# Tuning a helical minibinder against HypC

The binder covers a largely hydrophobic surface of HypC, a bacterial hydrogenase assembly chaperone. This surface runs from an exposed loop, across several strands, to the N-terminal segment and a neighboring helix.

Target sequence: MCLAIPSKIIEIQGTLAKVSVDGVIRETSLALIDDAQIGDYVIVHAGFAISKLDEFAARQTLEDMRQILAADDARHLSSHTDA

Starting binder, 94 residues: GNGGNGGLYSSEEFFELVDALFIIVDDFEEEVEDERSRRDFRDLKREVRELRRELERNEDKEDLLAYFEKEIKKLAKKLASAIYDVMKRKLLHQ

Structure prediction before any mutation:
Amino acid sequence: MCLAIPSKIIEIQGTLAKVSVDGVIRETSLALIDDAQIGDYVIVHAGFAISKLDEFAARQTLEDMRQILAADDARHLSSHTDA
Amino acid sequence: GNGGNGGLYSSEEFFELVDALFIIVDDFEEEVEDERSRRDFRDLKREVRELRRELERNEDKEDLLAYFEKEIKKLAKKLASAIYDVMKRKLLHQ
Repeated sequence: MCLAIPSKIIEIQGTLAKVSVDGVIRETSLALIDDAQIGDYVIVHAGFAISKLDEFAARQTLEDMRQILAADDARHLSSHTDA
Repeated sequence: GNGGNGGLYSSEEFFELVDALFIIVDDFEEEVEDERSRRDFRDLKREVRELRRELERNEDKEDLLAYFEKEIKKLAKKLASAIYDVMKRKLLHQ
């Protein structure tokens, strides 16, 4: 499943940036958006930042994704329980 | 400059961006489950193709570079909005 994951810009050089999600650093292109700065959150897909998010919206989206992943882990634990 | 563009855009760079938009739209068109969302991405894909044709016709016109940059970024914003709507629906749909 391909999702647009909010990522934090940690480094910019021209139209190229390094972004971070949960400590994982990836390169992305900023050529599709305006006024990106270090510390901004962006939606990234296929190596391109598509849009900026304000910090509040980005944190909400990341928190929602973390809850989805935690629910998936709980499902695995549940499936091992026979009682 | 304060445009974040470096001052030198070439038509080759715009073709790369338009082709990136197409790839992203095409990916989401294939992945979404509901027909309304799929139609929205299909419509965006058509808009991207139309912009690509316009770029092809005007490849050598330097006075249109700002116009194409603006149009590409406008489509990118539409795409981001459509993606966000799909993400919201998946999180709200049990």

At the start, binder helix 1 lies against the target's A31, L32, H45, F48 and I50. Helix 3 stretches from target residues L32 to D34, past A4, to D64 and I68.

All structures and changes in binding here are predictions, not measurements. Each round alters the working design, the best one so far, and is compared with it. Changes always refer to binder residues.

## Round 1: A20L/A76E

What A20L/A76E does to predicted binding is reduce it sharply. A20 rests on the target's F48, while A76 grazes target L32 and I50. The variant cannot be placed reliably, so its contacts are unknown. Leucine may crowd the first site, or glutamate may bring bulk and charge into the hydrophobic second one.

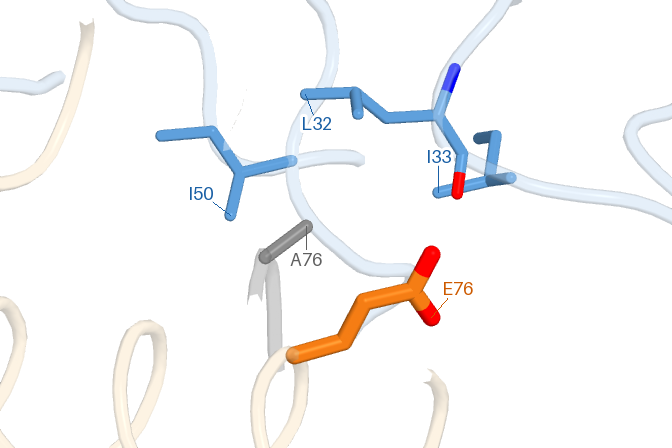
A76E near target L32, I33 and I50, with the old side chain gray, the new one orange and target residues blue. Each close-up shows one of several predicted models, with close polar atoms joined by dashes; the text follows the consensus of the predictions, so the two can differ.

## Round 2: G6S/S81A

The model gives G6S/S81A essentially unaltered binding. Neither position 6, in the N-terminal loop, nor position 81, in helix 3, holds a steady contact with the target before or after, which plausibly explains the indifference. The working design stays as it is.

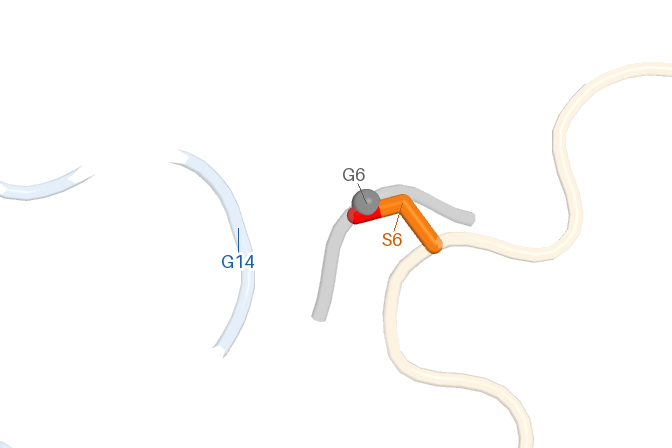
G6S, shown with target G14.

## Round 3: L21K

For binding, L21K is predicted to be very harmful. L21 in helix 1 meets the target's L32, leucine against leucine, and with lysine there is no dependable binding arrangement. Because this change stands alone, the loss belongs to position 21. The likely cause is a charge where the target offers only hydrocarbon.

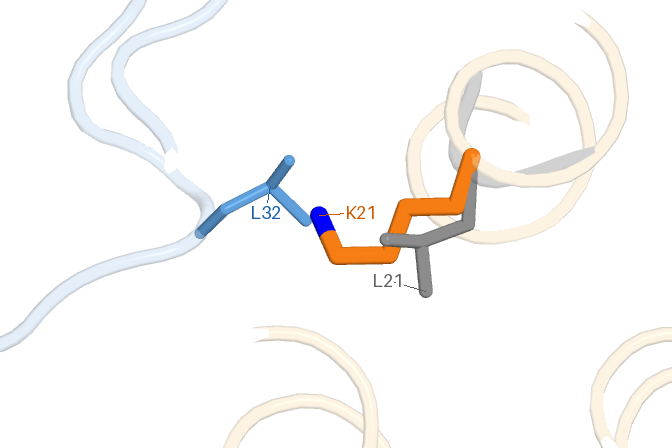
L21K beside target L32, with the variant laid onto the earlier design's pose.

## Round 4: I24Q/F28Y

Here is the forecast for I24Q/F28Y: it binds far worse. I24 touches the target's H45 and I50, and F28, one helical turn along, also leans on that histidine. Both changes add polar groups to this patch, and the variant's placement becomes uncertain. Either or both could be responsible.

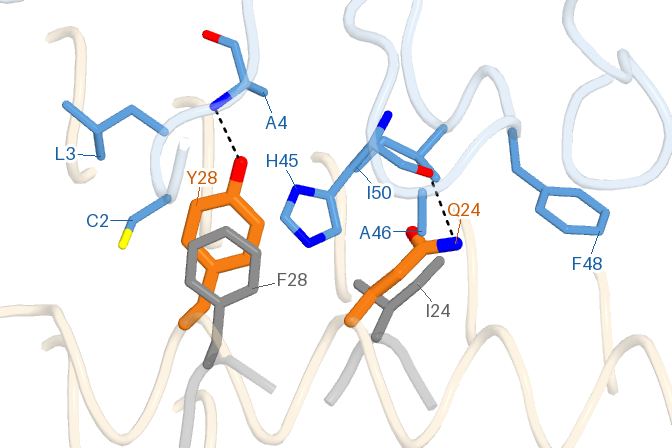
I24Q/F28Y among target L3, H45, F48 and I50.

## Round 5: L75I/K90W

L75I/K90W is probably a better binder, according to the model. Position 75 has no steady target contact with either side chain. K90, near the end of helix 3, only brushes the target's M1, whereas W90 lies against both M1 and target I68. A broad indole ring suits these nonpolar partners and is the likelier source of the gain, though it is not tested alone.

Elsewhere, binder E31 reaches target L3 and binder A80 reaches target S51, while binder K73 loses target I33. Both changes enter the working design.

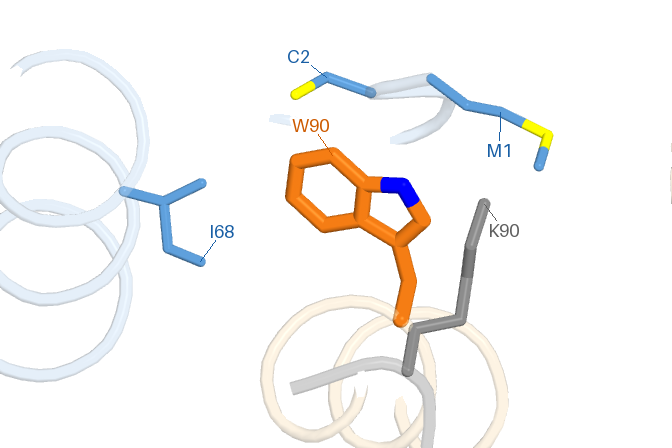
K90W near target M1, C2 and I68.

## Round 6: L17F/D27N

Against the working design, L17F/D27N is predicted to bind worse. In helix 1, F17 keeps the leucine's partners, target A31, L32 and F48. N27, however, loses the hydrogen bond that D27 makes to the target's H45. That suggests the carboxylate is useful, although the larger ring at 17 may also carry a cost. A new contact between binder Y9 and target T15 does not compensate.

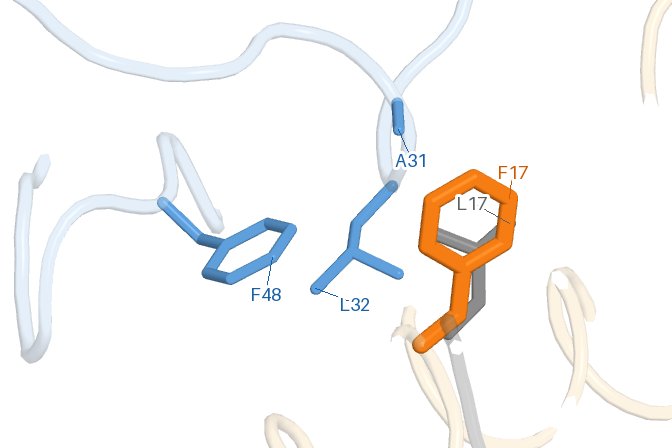
L17F with target A31, L32 and F48.

## Round 7: F28L/A80V

The computed effect of F28L/A80V is to weaken binding. F28 covers target L3 and H45, and A80 sits against the target's strand residues I50 and S51. The model finds no convincing fit for the variant. Both replacements are hydrophobic, so shape is the probable issue: leucine may cover too little, or valine may need too much room.

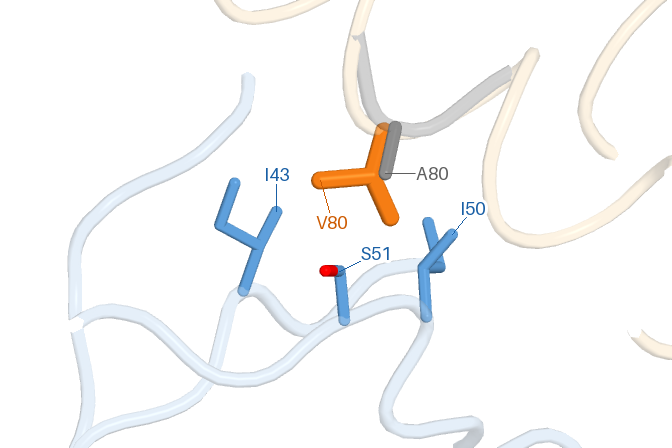
A80V near target I43, I50 and S51, with the variant laid onto the earlier design's pose.

## Round 8: I24T/K73P

The prediction for I24T/K73P is impaired binding. The smaller, more polar T24 keeps target H45 but no longer reaches target I50. K73 lies along the target's L32 and forms a salt bridge with its D34, while P73 retains only a glancing contact with that leucine. Proline can also distort a helix, so there are several possible causes. Binder M87 gains target A4, and binder Y84 loses target L53.

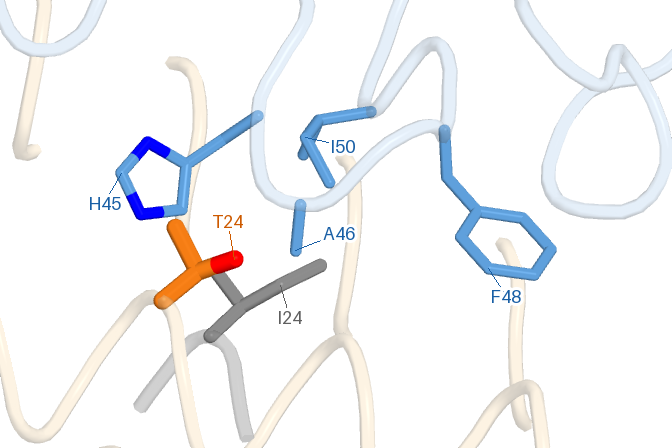
I24T with target H45, A46, F48 and I50.

## Round 9: F28Y/I72E

F28Y/I72E is expected to hurt binding, and the variant has no reliable placement. Tyrosine adds a hydroxyl to the ring that meets target L3 and H45. Glutamate puts a charge where I72, in helix 3, skims target L32. F28Y has now appeared in two unfavorable pairs, which casts suspicion on it without isolating its effect.

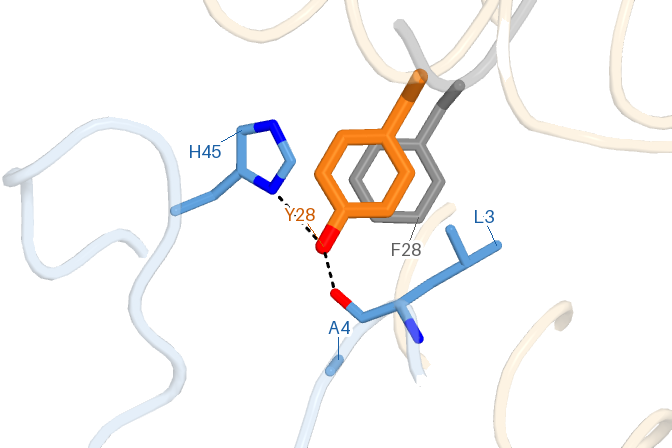
F28Y beside target L3, A4 and H45.

## Round 10: Y9V/W90D

With Y9V/W90D, the model's verdict is weaker binding. Y9, in the N-terminal loop, hydrogen bonds to the backbone of target A31, and valine makes no steady contact. The short, charged D90 gives up both of the tryptophan's partners, target M1 and I68. This fits a preference for a large nonpolar surface at 90, though the lost hydrogen bond may contribute.

Binder L91 also loses target D64, while binder L79 and M87 gain target I50 and A4, respectively.

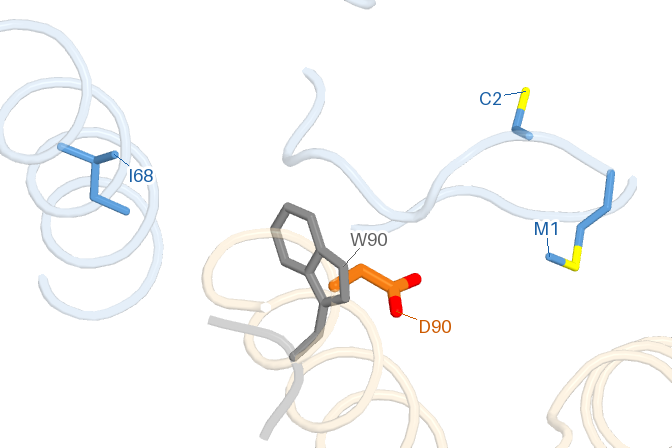
W90D near target M1, C2 and I68.

## Round 11: A80G/L91I

A80G/L91I is predicted to be a much better binder. G80 only lightly meets target I43, I50 and S51, where alanine rested on the last two. I91 keeps the leucine's contacts with D64, M65 and I68 on the target's helix and adds its T61.

Binder L79, I83 and M87 also gain contacts with target I50, I43 and A4, respectively. Removing the methyl at 80 may let helix 3 settle closer, consistent with valine's possible crowding, while isoleucine may fit the target's helix better. The credit cannot be divided, and both changes are carried forward.

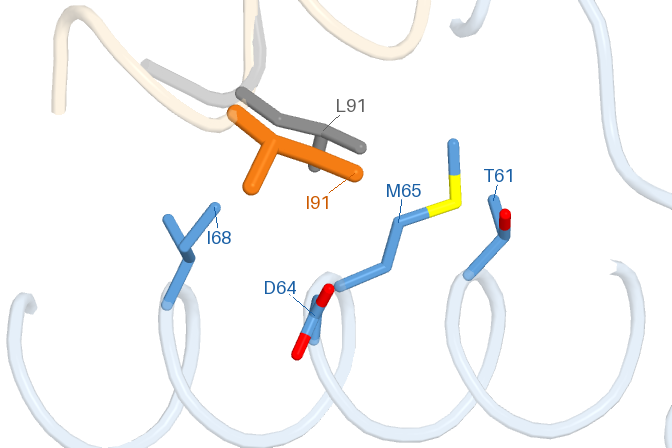
L91I with target T61, D64, M65 and I68.

## Round 12: Y84L/Q94H

Compared with the updated working design, Y84L/Q94H has worse predicted binding. L84 keeps the tyrosine's contact with target L53 and adds target I43. At the C terminus, H94 touches target I68 just as glutamine does. Binder I83 gains target I50, and binder L17 loses target F48. These contacts do not readily explain the decline.

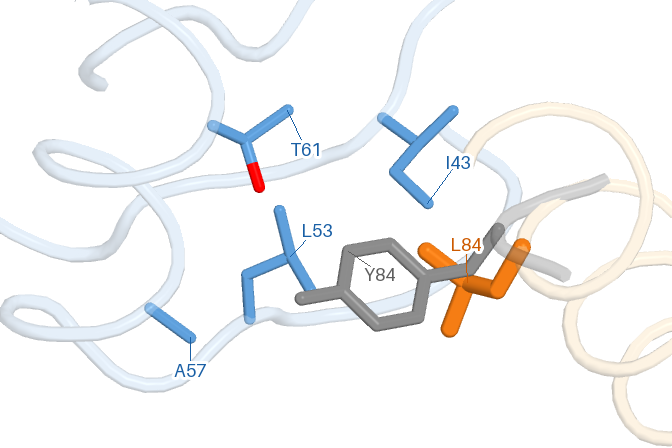
Y84L among target I43, L53, A57 and T61.

## Round 13: I91R

What I91R does to computed binding is weaken it greatly. Arginine forms a salt bridge with target D64 but gives up isoleucine's close fit against target T61, D64, M65 and I68. Binder I83 and Y84 also lose target I43 and L53. An exposed ion pair competes with water, and here it appears to be a poor trade for hydrophobic packing.

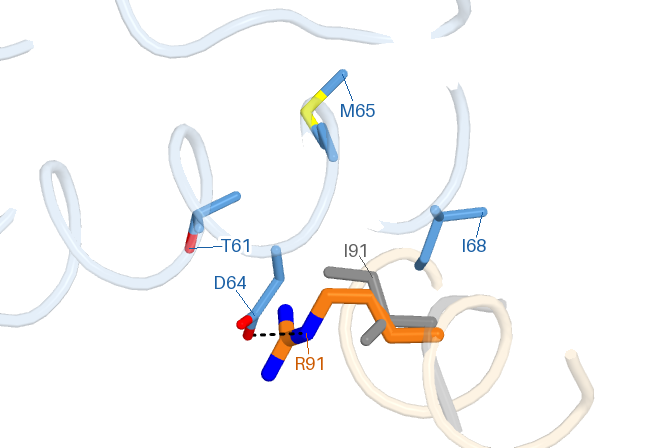
I91R beside target T61, D64, M65 and I68.

## Round 14: Y9I/K73D

The model reports impaired binding for Y9I/K73D. By now Y9 only grazes target T15 and A31, and isoleucine makes no steady contact. D73 abandons lysine's contacts along target L32 to D34, replacing the salt bridge with a negative charge close to that aspartate. Repulsion is a plausible cause, and both pairs that remove K73 fare worse.

Binder E69 is no longer near target D34, and binder I83, Y84 and M87 gain strand contacts as binder L17 loses target F48. These shifts do not rescue the variant.

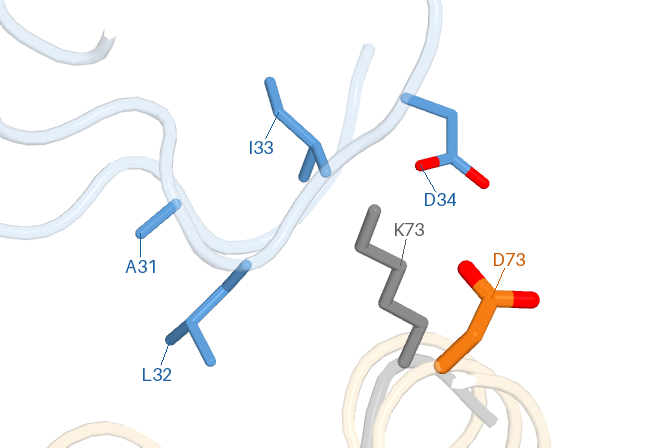
K73D near target A31, L32, I33 and D34.

## Round 15: L21A/I72V

For binding, L21A/I72V is predicted to be detrimental. Alanine at 21 no longer reaches target L32, while V72 brushes it much as isoleucine does. The lost leucine contact is the more likely cause. Together with L21K, this suggests that position 21 needs both nonpolar character and sufficient reach.

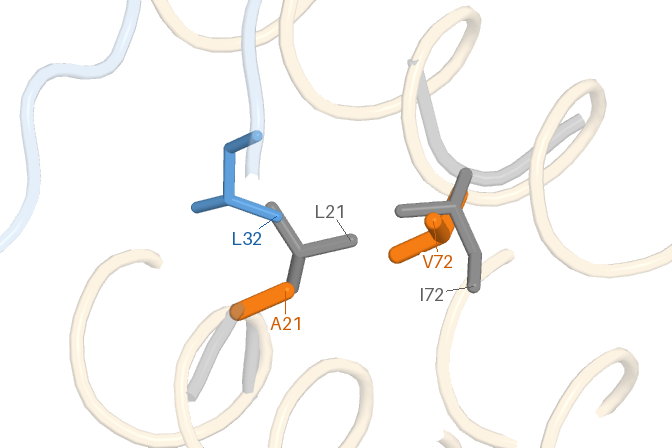
L21A/I72V around target L32.

## Round 16: I24R/A76V

The outlook for I24R/A76V is far weaker modelled binding, with no trustworthy arrangement of the complex. Arginine puts a long, charged side chain where I24 meets target H45 and I50. Valine adds branching where A76 skims target L32, I50 and S51. Either could disrupt the fit, though every variant making position 24 more polar has fared worse.

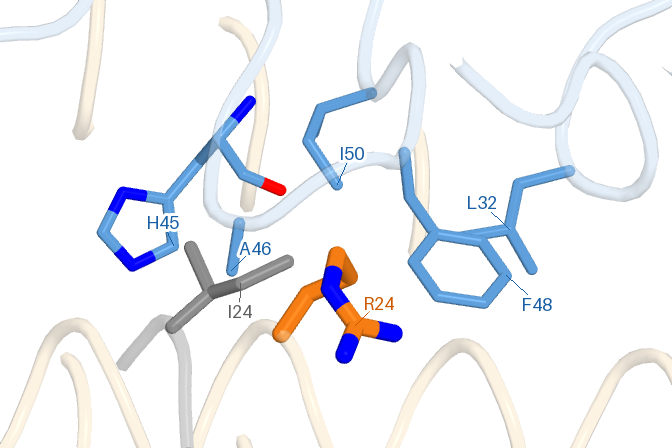
I24R with target L32, H45, F48 and I50.

## Round 17: A76S

A76S is probably a better binder, the model indicates. Serine rests against target L32 and hydrogen bonds to the backbone of target I50. Its hydroxyl seems small enough to reach a polar partner in a spot that glutamate and valine may have crowded.

Binder W90 gains contact with target M1, including a backbone hydrogen bond, and binder I83 reaches target I50, while binder L17 loses target F48. The change joins the working design.

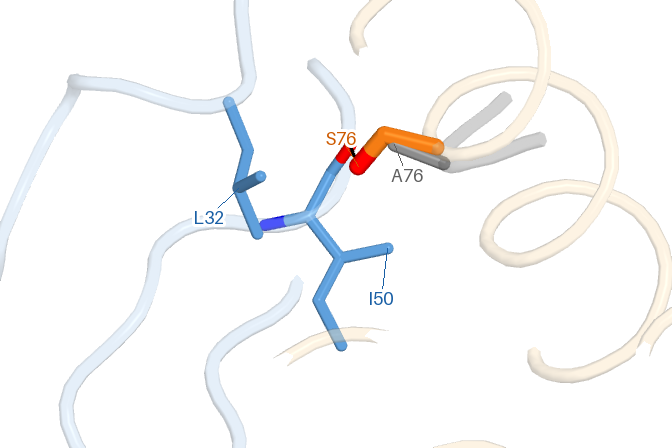
A76S with target L32 and I50.

## What HypC wants from a binder

The best design carries L75I/A76S/A80G/K90W/L91I. It is predicted to bind far better than the start, and its interface is modelled with confidence.

Final sequence: GNGGNGGLYSSEEFFELVDALFIIVDDFEEEVEDERSRRDFRDLKREVRELRRELERNEDKEDLLAYFEKEIKKISKKLGSAIYDVMKRWILHQ

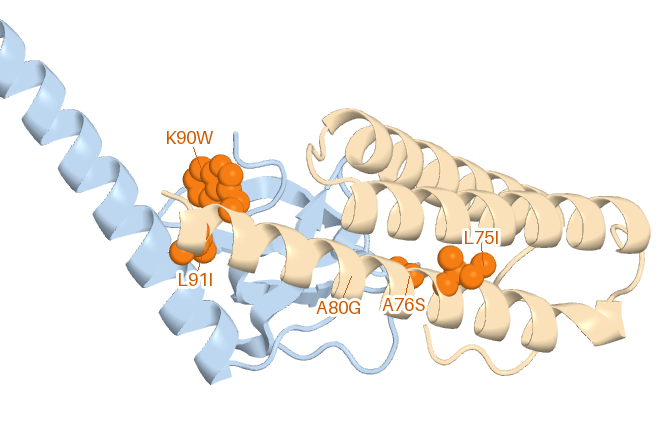
The final complex, with the target pale blue, the binder pale orange and side chains that differ from the start as orange spheres.

On binder helix 1, the predictions favor leucine at 21 against target L32, isoleucine at 24 against target H45 and I50, and phenylalanine at 28 over target L3 and H45. Aspartate at 27 supplies a hydrogen bond to the same histidine.

On helix 3, they favor lysine at 73 opposite target D34 and small residues facing the strands: serine at 76 to bond with the target's backbone, and glycine at 80. Binder L79, I83, Y84 and M87 extend the contact surface. Near the end, they favor tryptophan at 90 against target M1 and I68, and isoleucine at 91 against the target's helix.

The predictions argue against charge at binder positions 21, 24 and 91, bulk at 76 and 80, an acid facing target D34, and shortened side chains at 21 and 90. Only L21K, I91R and A76S are tested alone, so the other preferences remain inferences from paired changes.